# Side-chain swaps in a nanobody against a flea NPC2-like protein

The surface this nanobody covers is a patch of strands and loops, rich in nonpolar side chains, glycines and prolines. It belongs to NPC intracellular cholesterol transporter 2 homolog a-like, from the cat flea Ctenocephalides felis. All structures and binding effects described here are predicted by computer, and none is measured in a laboratory.

Target sequence: MRLFVVFSYYCALGSSSYKSLQNVSDRNTPLPDSVEVAGCDRLPCSLKRGTDSLTEVKLTLPSDTATLAPYVKAKVGGLTVPYPLPPHLNNACDHLNDGAQCPLKKGDQVTYNLKVPVLQSYPSINLDLMVSLVDDSNESVVCFKIPCKVV

Starting nanobody: QVQLVESGGGSVQAGGSLRLSCAASGSTSNIIIYGWFRQAPGKEREGVAALITFLGYTYYANSVKGRFTVSLDNAKNTVYLQMNSLKPEDTALYYCAAAKPDFSKDFLGGDADYWGQGTQVTVSA

Computed backbone of the complex, before any changes:
């Protein structure tokens, strides 16, 4: 049984600005086919300090896709902030299963392996991880949210 | 258990600068958000700037973006608001606020755990 994600929100990423607070109402956003957080069978998912959180994201490409970039935000205390990934993790094309490589075609079904480092210095808090994959047209091809707690 | 004491308010002419300070004392190790709010006479209190301590990111209201800077000196447990290019519309009582890891709350909406007493900023034309 997979942890399924049913979120109703927009990835308000028509631009590359993670620094702005966006007061955008949620509308239909592209949901992944599935999201599976390693070691998480019940929300909120535990994020263990000093480890990497691993998430398998299955999606169907809505269009021909030459590049694919992950953008991660954290919502903490009503604030949404960028959660920047290190450079070796900021290209989703390099983290696809089964030899899949960009460019991808509309209708391709791929599995993206999301790795989110959780620093030892983080406090014990609840946060929502908000994840978007953005294509070469600067459009979000999938958006989802994972309620988490740092342990 | 956390006390917040603001200072640095005063009167300044439009175009001028002020630096507000907020000294935090007590059980501050679990504070994850510091912020500045303001309230002008006859208006609702509004969030001006906030800082998330463990990520180092800052937020600003659109009306102050580019003119105000929030920062934290961890060694002194002091939050600053540097206010540049001040306008008469910035005249208000400015409050420091802080929140602990209780994340059902809307900090920018005014749901902070601790509040200072406020410091007056007056900007004359």
């Amino acid at each position: 049984m997979r942890l399924f994600v049913v979120f109703s929100y927009y990835c308000a990423l028509g631009s590359s600005s993670y620094k702005s607070l966006q007061n955008v109402s949620d509308r239909n956003t592209p949901l992944p086919d599935s999201v599976e957080v390693a070691g998480c069978d019940r929300l909120p998912c535990s994020l263990k300090r000093g480890t990497d959180s691993l998430t398998e994201v299955k999606l169907t490409l809505p269009s021909d896709t030459a590049t694919l970039a992950p953008y991660v935000k954290a919502k903490v205390g009503g604030l949404t902030v960028p959660y920047p990934l290190p450079p070796h993790l900021n290209n989703a094309c390099d983290h696809l299963n089964d030899g899949a490589q960009c460019p991808l075609k509309k209708g391709d079904q791929v599995t993206y392996n999301l790795k989110v480092p959780v620093l030892q210095s983080y406090p014990s808090i609840n946060l929502d991880l908000m994840v978007s994959l953005v294509d070469d047209s600067n459009e979000s091809v999938v958006c989802f949210k994972i309620p988490c707690k740092v342990v | 258990q956390v006390q917040l004491v603001e200072s640095g308010g005063g009167s300044v002419q439009a175009g001028g600068s002020l630096r507000l300070s907020c000294a935090a004392s007590g059980s501050t190790s679990n504070i994850i958000i510091y912020g500045w709010f303001r309230q002008a006479p006859g208006k609702e209190r509004e969030g001006v700037a906030a800082l998330i301590t463990f990520l180092g990111y800052t937020y600003y209201a659109n009306s102050v973006k580019g003119r105000f800077t929030v920062s934290l000196d961890n060694a002194k447990n002091t939050v600053y608001l540097q206010m540049n290019s001040l306008k008469p519309e910035d005249t208000a009582l400015y409050y420091c606020a802080a929140a602990k890891p209780d994340f059902s709350k809307d900090f920018l909406g005014g749901d902070a755990d601790y509040w200072g007493q406020g410091t007056q900023v007056t900007v004359s034309a």

Numbering runs sequentially along each chain and follows no antibody scheme. The site takes in the target's A74 to P84, where G77 and G78 form a turn, and a loop around Y122 to I125. Every swap is in the binder. Each mutant is built on and compared with the template, meaning the best design so far.

## 1. F103A

What happens when F103 in CDR3 is cut back to alanine?

The mutant scores about level with the template, which stays. The phenylalanine rests against the target's V76, I125 and N126, which a lone methyl group could hardly span. The mutant cannot be placed reliably on the target, however, so the tie says little about what the ring is worth.

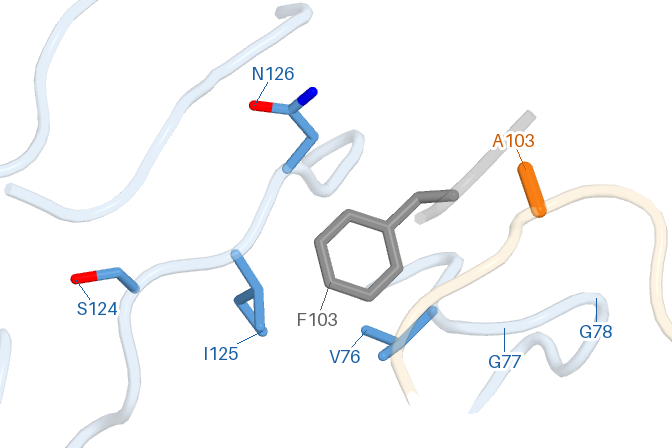
F103A near the target's V76, G77, I125 and N126, with the old side chain gray, the new one orange and target residues blue. In every panel, a dashed line is a polar contact in that particular model; the text counts only contacts that most of the models share.

## 2. P101Y

How does a tyrosine fare in place of P101 in CDR3?

Predicted binding is essentially unchanged, and the template is kept. Proline and tyrosine both lean on the target's I125, so the larger ring finds no new partner. Elsewhere, the binder's L55 trades the target's Y122 for Y83, and the binder's F107 loses its backbone hydrogen bond to the target's G77.

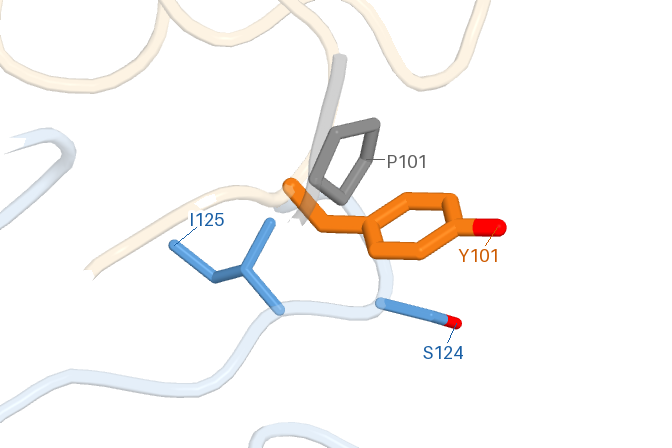
P101Y beside the target's S124 and I125.

## 3. Y57F + S104D

What follows from removing a hydroxyl in CDR2 while adding an acid in CDR3?

This mutant is superior by the score and becomes the template. The binder's Y57 lies across the target's V81, P82 and P84, and F57 keeps the first two. Position 104 has no lasting contact as serine or aspartate. The pose shifts, with the binder's F103 leaving the target's N126 and meeting G77.

A plain ring may suit the nonpolar valine and proline better, but neither swap is tested alone, so neither can take the credit.

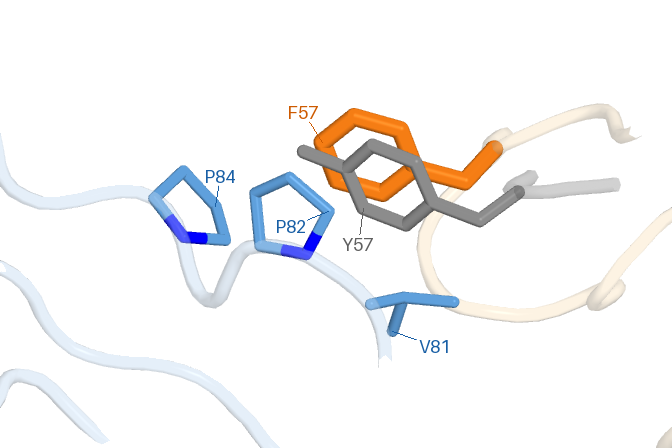
Y57F with the target's V81, P82 and P84.

## 4. L108F

What does an aromatic ring do at position 108 of CDR3?

It scores below the template and is set aside. The binder's L108 sits against the target's L79, an ordinary pairing of two hydrophobic side chains. With phenylalanine, the model settles on no dependable pose, so contacts cannot explain the drop in this background.

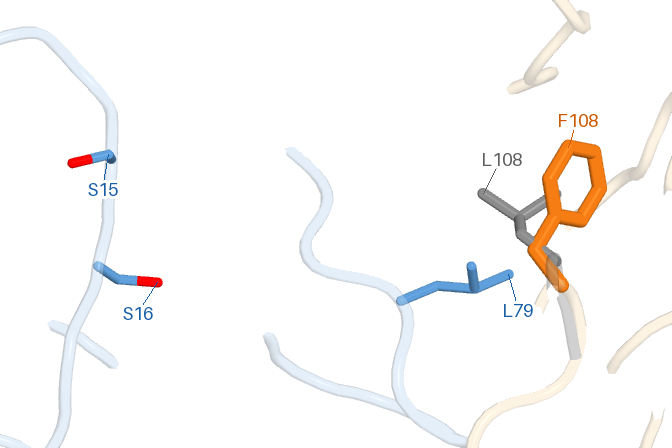
L108F near the target's S15, S16 and L79.

## 5. L55Y

How does the design respond when L55 in CDR2 becomes tyrosine?

Predicted binding is weaker, so leucine stays. It offers a nonpolar surface to the ring of the target's Y122. Tyrosine is longer and has a polar tip, which may fit less well here, but the mutant's placement is too uncertain to confirm that.

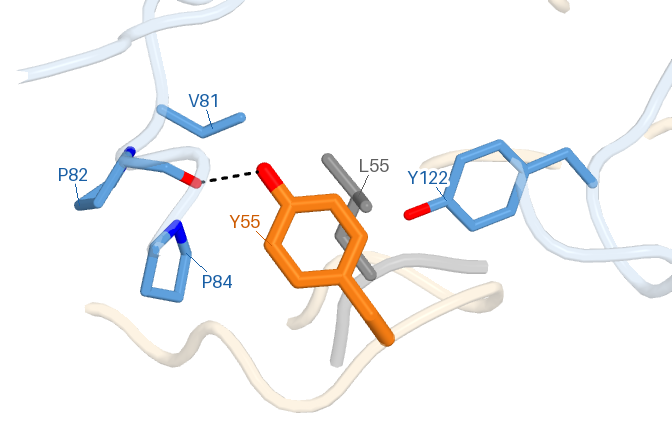
L55Y among the target's V81, P82, P84 and Y122.

## 6. Y59V

What comes of exchanging Y59 in CDR2 for valine?

The mutant scores above the template and replaces it. The tyrosine has no consistent contact with the target, whereas valine grazes the strand residues L79, T80 and V81. The binder's F57 also picks up the target's P84. The new contacts at 59 are light, so the benefit may come partly from a compact side chain letting CDR2 settle against the strand.

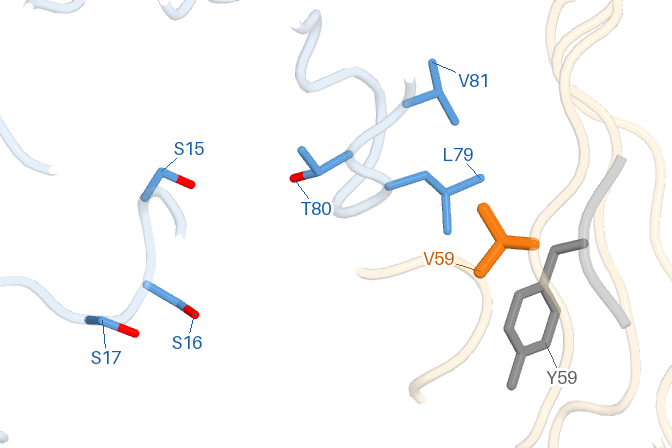
Y59V with the target's L79, T80 and V81 and the nearby S15 to S17.

## 7. V59A

What if position 59 shrinks further, to alanine?

Predicted binding is much weaker, and V59 remains. Alanine no longer reaches the target's L79, T80 or V81. Since both tyrosine and alanine trail valine, the position seems to need an intermediate size. Valine's branched side chain may also help hold the binder's own strand in shape.

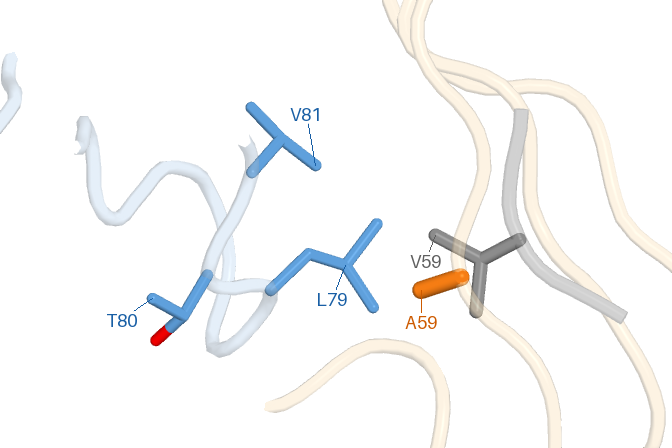
V59A opposite the target's L79, T80 and V81.

## 8. F103L

How does leucine compare with phenylalanine at position 103?

It is far inferior by the score and is dropped. In the template, the binder's F103 lies against the target's G77. Leucine meets N126 instead, and the binder's K105 gains a backbone hydrogen bond to the target's G78. Glycine leaves its backbone exposed, and a flat ring probably covers it better than a branched side chain can.

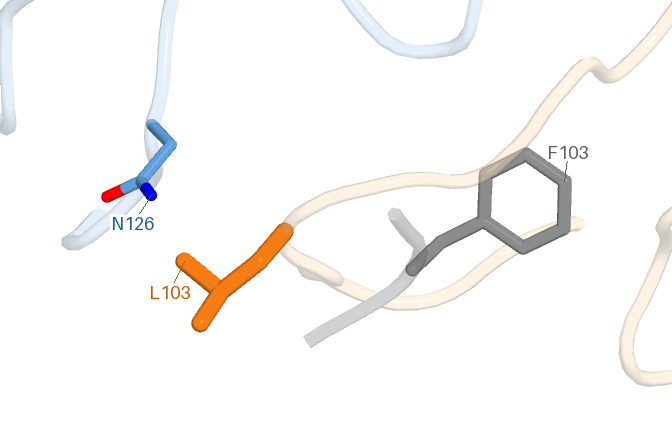
F103L and the target's N126, with the old binder laid onto the new pose.

## 9. I33L + F103M

What is the effect of leucine at 33 in CDR1 together with methionine at 103?

The pair scores well below the template, which is retained. Before the swaps, the binder's I33 touches the target's L79 and its F103 covers the target's G77. Both replacements are hydrophobic but differently shaped. No trustworthy pose emerges, and this mutant cannot show how the loss divides between the swaps.

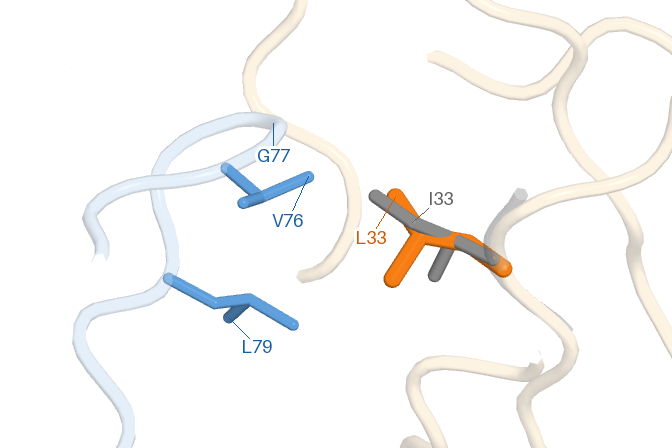
I33L near the target's V76, G77 and L79.

## 10. I52L

What happens when I52 in CDR2 becomes its isomer, leucine?

The score barely moves, and the template keeps I52. Isoleucine nestles among the target's V76, L79 and V81, while leucine retains the valines and lets go of L79. This hydrophobic cluster apparently accepts either shape.

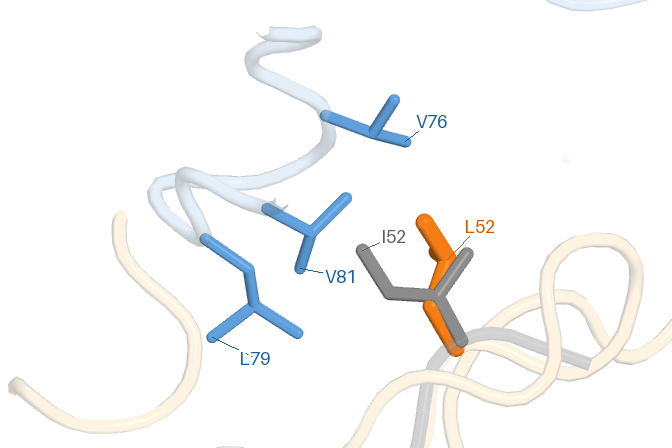
I52L facing the target's V76, L79 and V81.

## 11. F54W + F57L

How does CDR2 fare with a larger ring at 54 and leucine at 57?

This combination is inferior by the score and goes no further. The binder's F54 sits against the target's Y122, P123 and I125, and tryptophan keeps these while adding V76 and L127. At 57, leucine holds the target's V81 and P82 but loses P84.

Rings often stack well on proline, so losing that contact could be the cost, although the tryptophan could also be responsible. A wider reach at one position does not guarantee a better design.

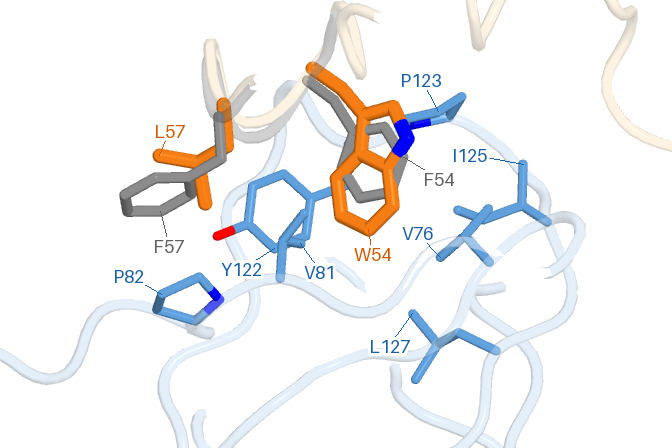
F54W + F57L with the target's V76, V81, P82, Y122, P123, I125 and L127.

## 12. F57I + F103Y

What results from isoleucine at 57 combined with tyrosine at 103?

Predicted binding is weaker, and neither swap is kept. Where the binder's F57 spans the target's V81, P82 and P84, isoleucine reaches only V81. The ring at 103 moves from the target's G77 to N126 and D128, forming a hydrogen bond with D128. The binder's F54 gains the target's V76, and its K105 makes a backbone hydrogen bond to the target's G78.

The new polar contacts may not repay the lost cover over the prolines and glycine, but the two swaps cannot be judged separately.

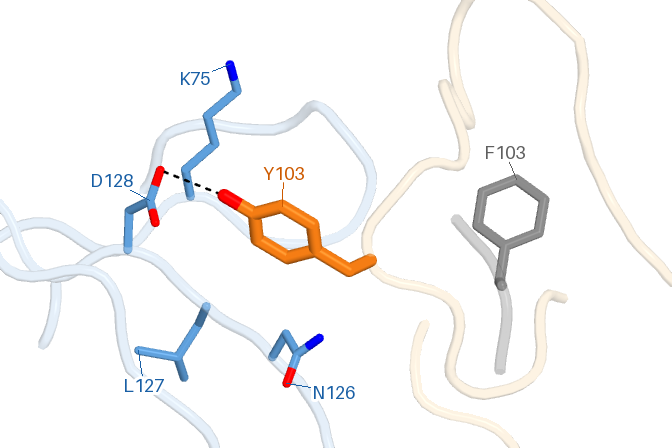
F103Y with the target's K75, N126, L127 and D128, the old binder laid onto the new pose.

## 13. L108Y

What does tyrosine do in place of L108?

The mutant scores far below the template, so leucine stays. Both side chains rest on the target's L79, and the contacts alone do not account for the loss. One possibility is that the hydroxyl ends up in nonpolar surroundings without a hydrogen-bond partner.

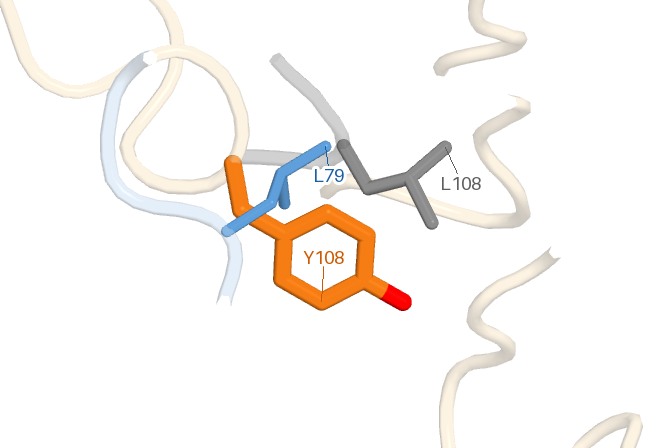
L108Y beside the target's L79.

## 14. L108I

How does isoleucine fare at the same position?

By the score it is inferior, and the template stands. The partner is still the target's L79, so again the contacts offer no explanation. Isoleucine branches closer to the backbone than leucine, which may change how closely it fits or how the loop bends.

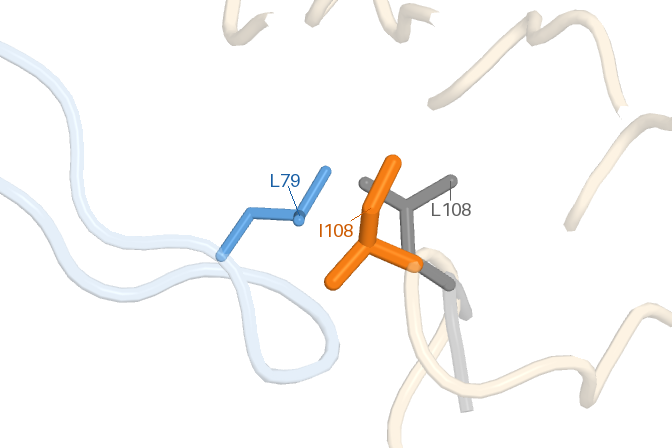
L108I beside the target's L79.

## 15. F103N

What happens with a small polar side chain, asparagine, at 103?

Predicted binding weakens, and F103 is retained. The phenylalanine covers the target's G77, which asparagine only brushes. Together with the leucine result, this suggests that a broad, flat face suits the glycine turn in the current pose.

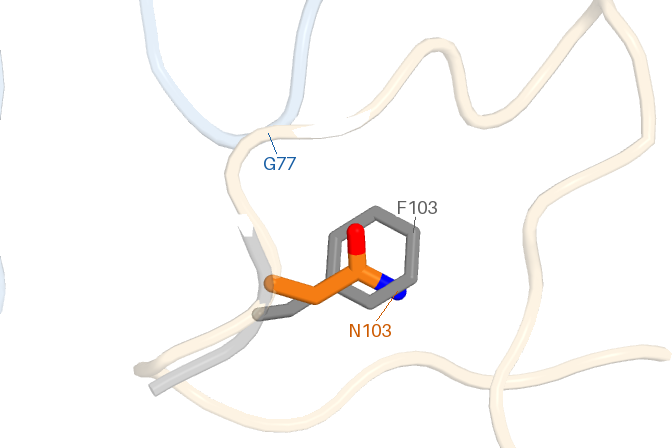
F103N next to the target's G77.

## 16. L108F

How does phenylalanine at 108 fare on the template that carries V59?

Here it is superior by the score and joins the template. Like leucine, it lies against the target's L79, presumably offering a broader hydrophobic face without tyrosine's hydroxyl.

The same swap scores below its template in mutant 4, and the only difference between the two backgrounds is Y59V. The binder's positions 59 and 108 both adjoin the target's L79, so the smaller valine may leave room for the ring.

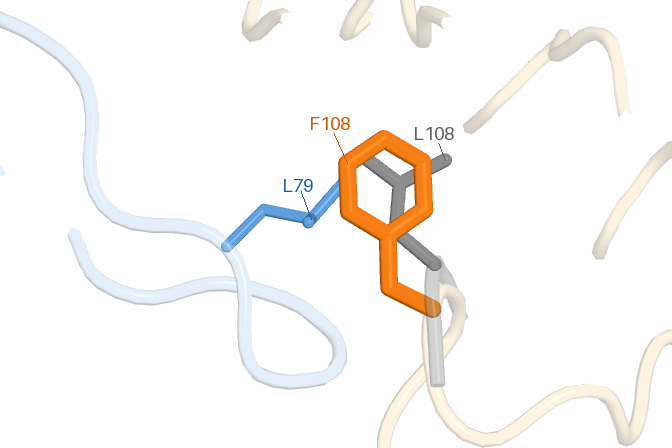
L108F beside the target's L79.

## 17. F54Y + P101I

What follows from tyrosine at 54 plus isoleucine at 101?

Predicted binding is far weaker, leaving the template as it is. There, the binder's F54 rests on the target's Y122, P123 and I125, while its P101 skims the target's S124 and I125. The mutant has no reliable pose. A hydroxyl in a nonpolar spot or a loop deprived of its proline could each contribute, although P101Y makes little difference on the starting design.

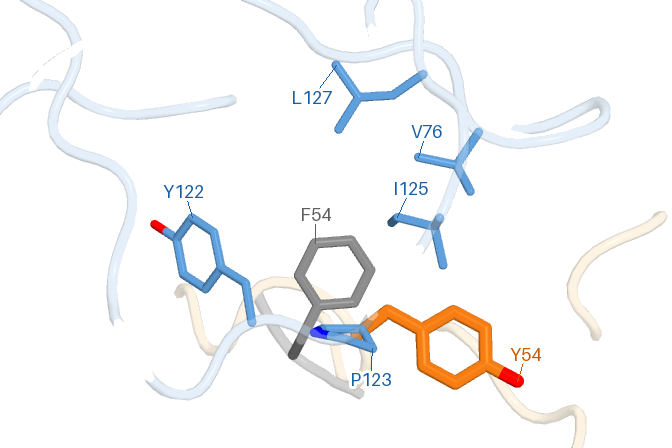
F54Y near the target's V76, Y122, P123, I125 and L127.

## 18. I33L

What does leucine at 33 do on its own?

It scores far below the template and is not adopted. The binder's I33 presses against the target's L79, whereas leucine makes only glancing contact with V76, G77 and L79. The binder's I52 also loses the target's L79. Isoleucine's shape seems to keep this cluster snug. The same swap may have contributed to the loss in mutant 9, though that background differs.

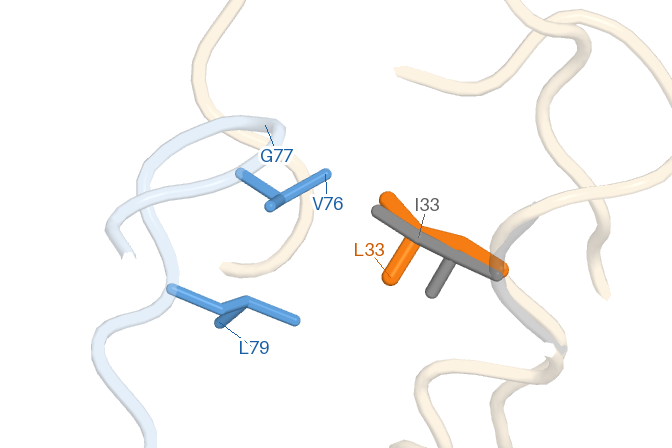
I33L with the target's V76, G77 and L79, the old binder laid onto the new pose.

## The best design

The best design is mutant 16, which carries Y57F + Y59V + S104D + L108F. It scores far above the starting nanobody, and its predicted interface is moderately confident.

Final sequence: QVQLVESGGGSVQAGGSLRLSCAASGSTSNIIIYGWFRQAPGKEREGVAALITFLGFTVYANSVKGRFTVSLDNAKNTVYLQMNSLKPEDTALYYCAAAKPDFDKDFFGGDADYWGQGTQVTVSA

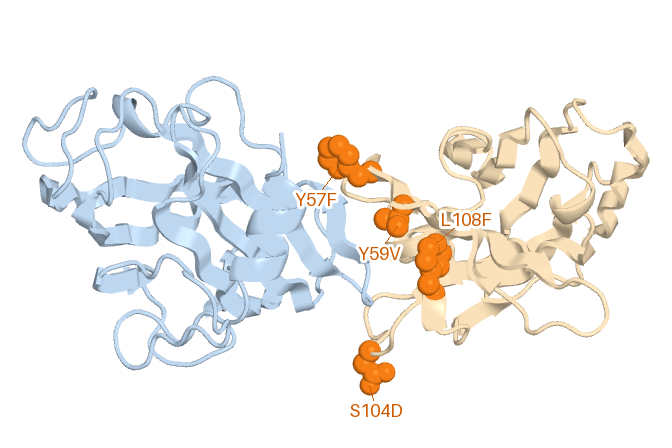
The whole final complex, with the target pale blue, the binder pale orange and the side chains that differ from the start as orange spheres.

## What this target wants from a binder

The predictions favor closely fitted nonpolar side chains, especially around the target's L79, which meets the binder's I33, I52, F107 and F108. Position 33 prefers isoleucine, while 52 also tolerates leucine. Position 59 does best with valine, and phenylalanine at 108 is favored only with that valine present.

At the target's G77, the predictions favor the flat ring of the binder's F103, with F107 supplying a backbone hydrogen bond. The binder's F57 spans the target's V81, P82 and P84. Its I32, F54 and L55 cover the target's loop from Y122 to I125, with L55 also reaching Y83. Support for F54, F57 and D104 is less direct, because those positions change only in paired swaps.

The predictions argue against leucine at 33, tyrosine at 55, alanine at 59, tyrosine or isoleucine at 108, and leucine or asparagine at 103 in the final pose. They also give no support to trading existing nonpolar cover for extra hydrogen bonds.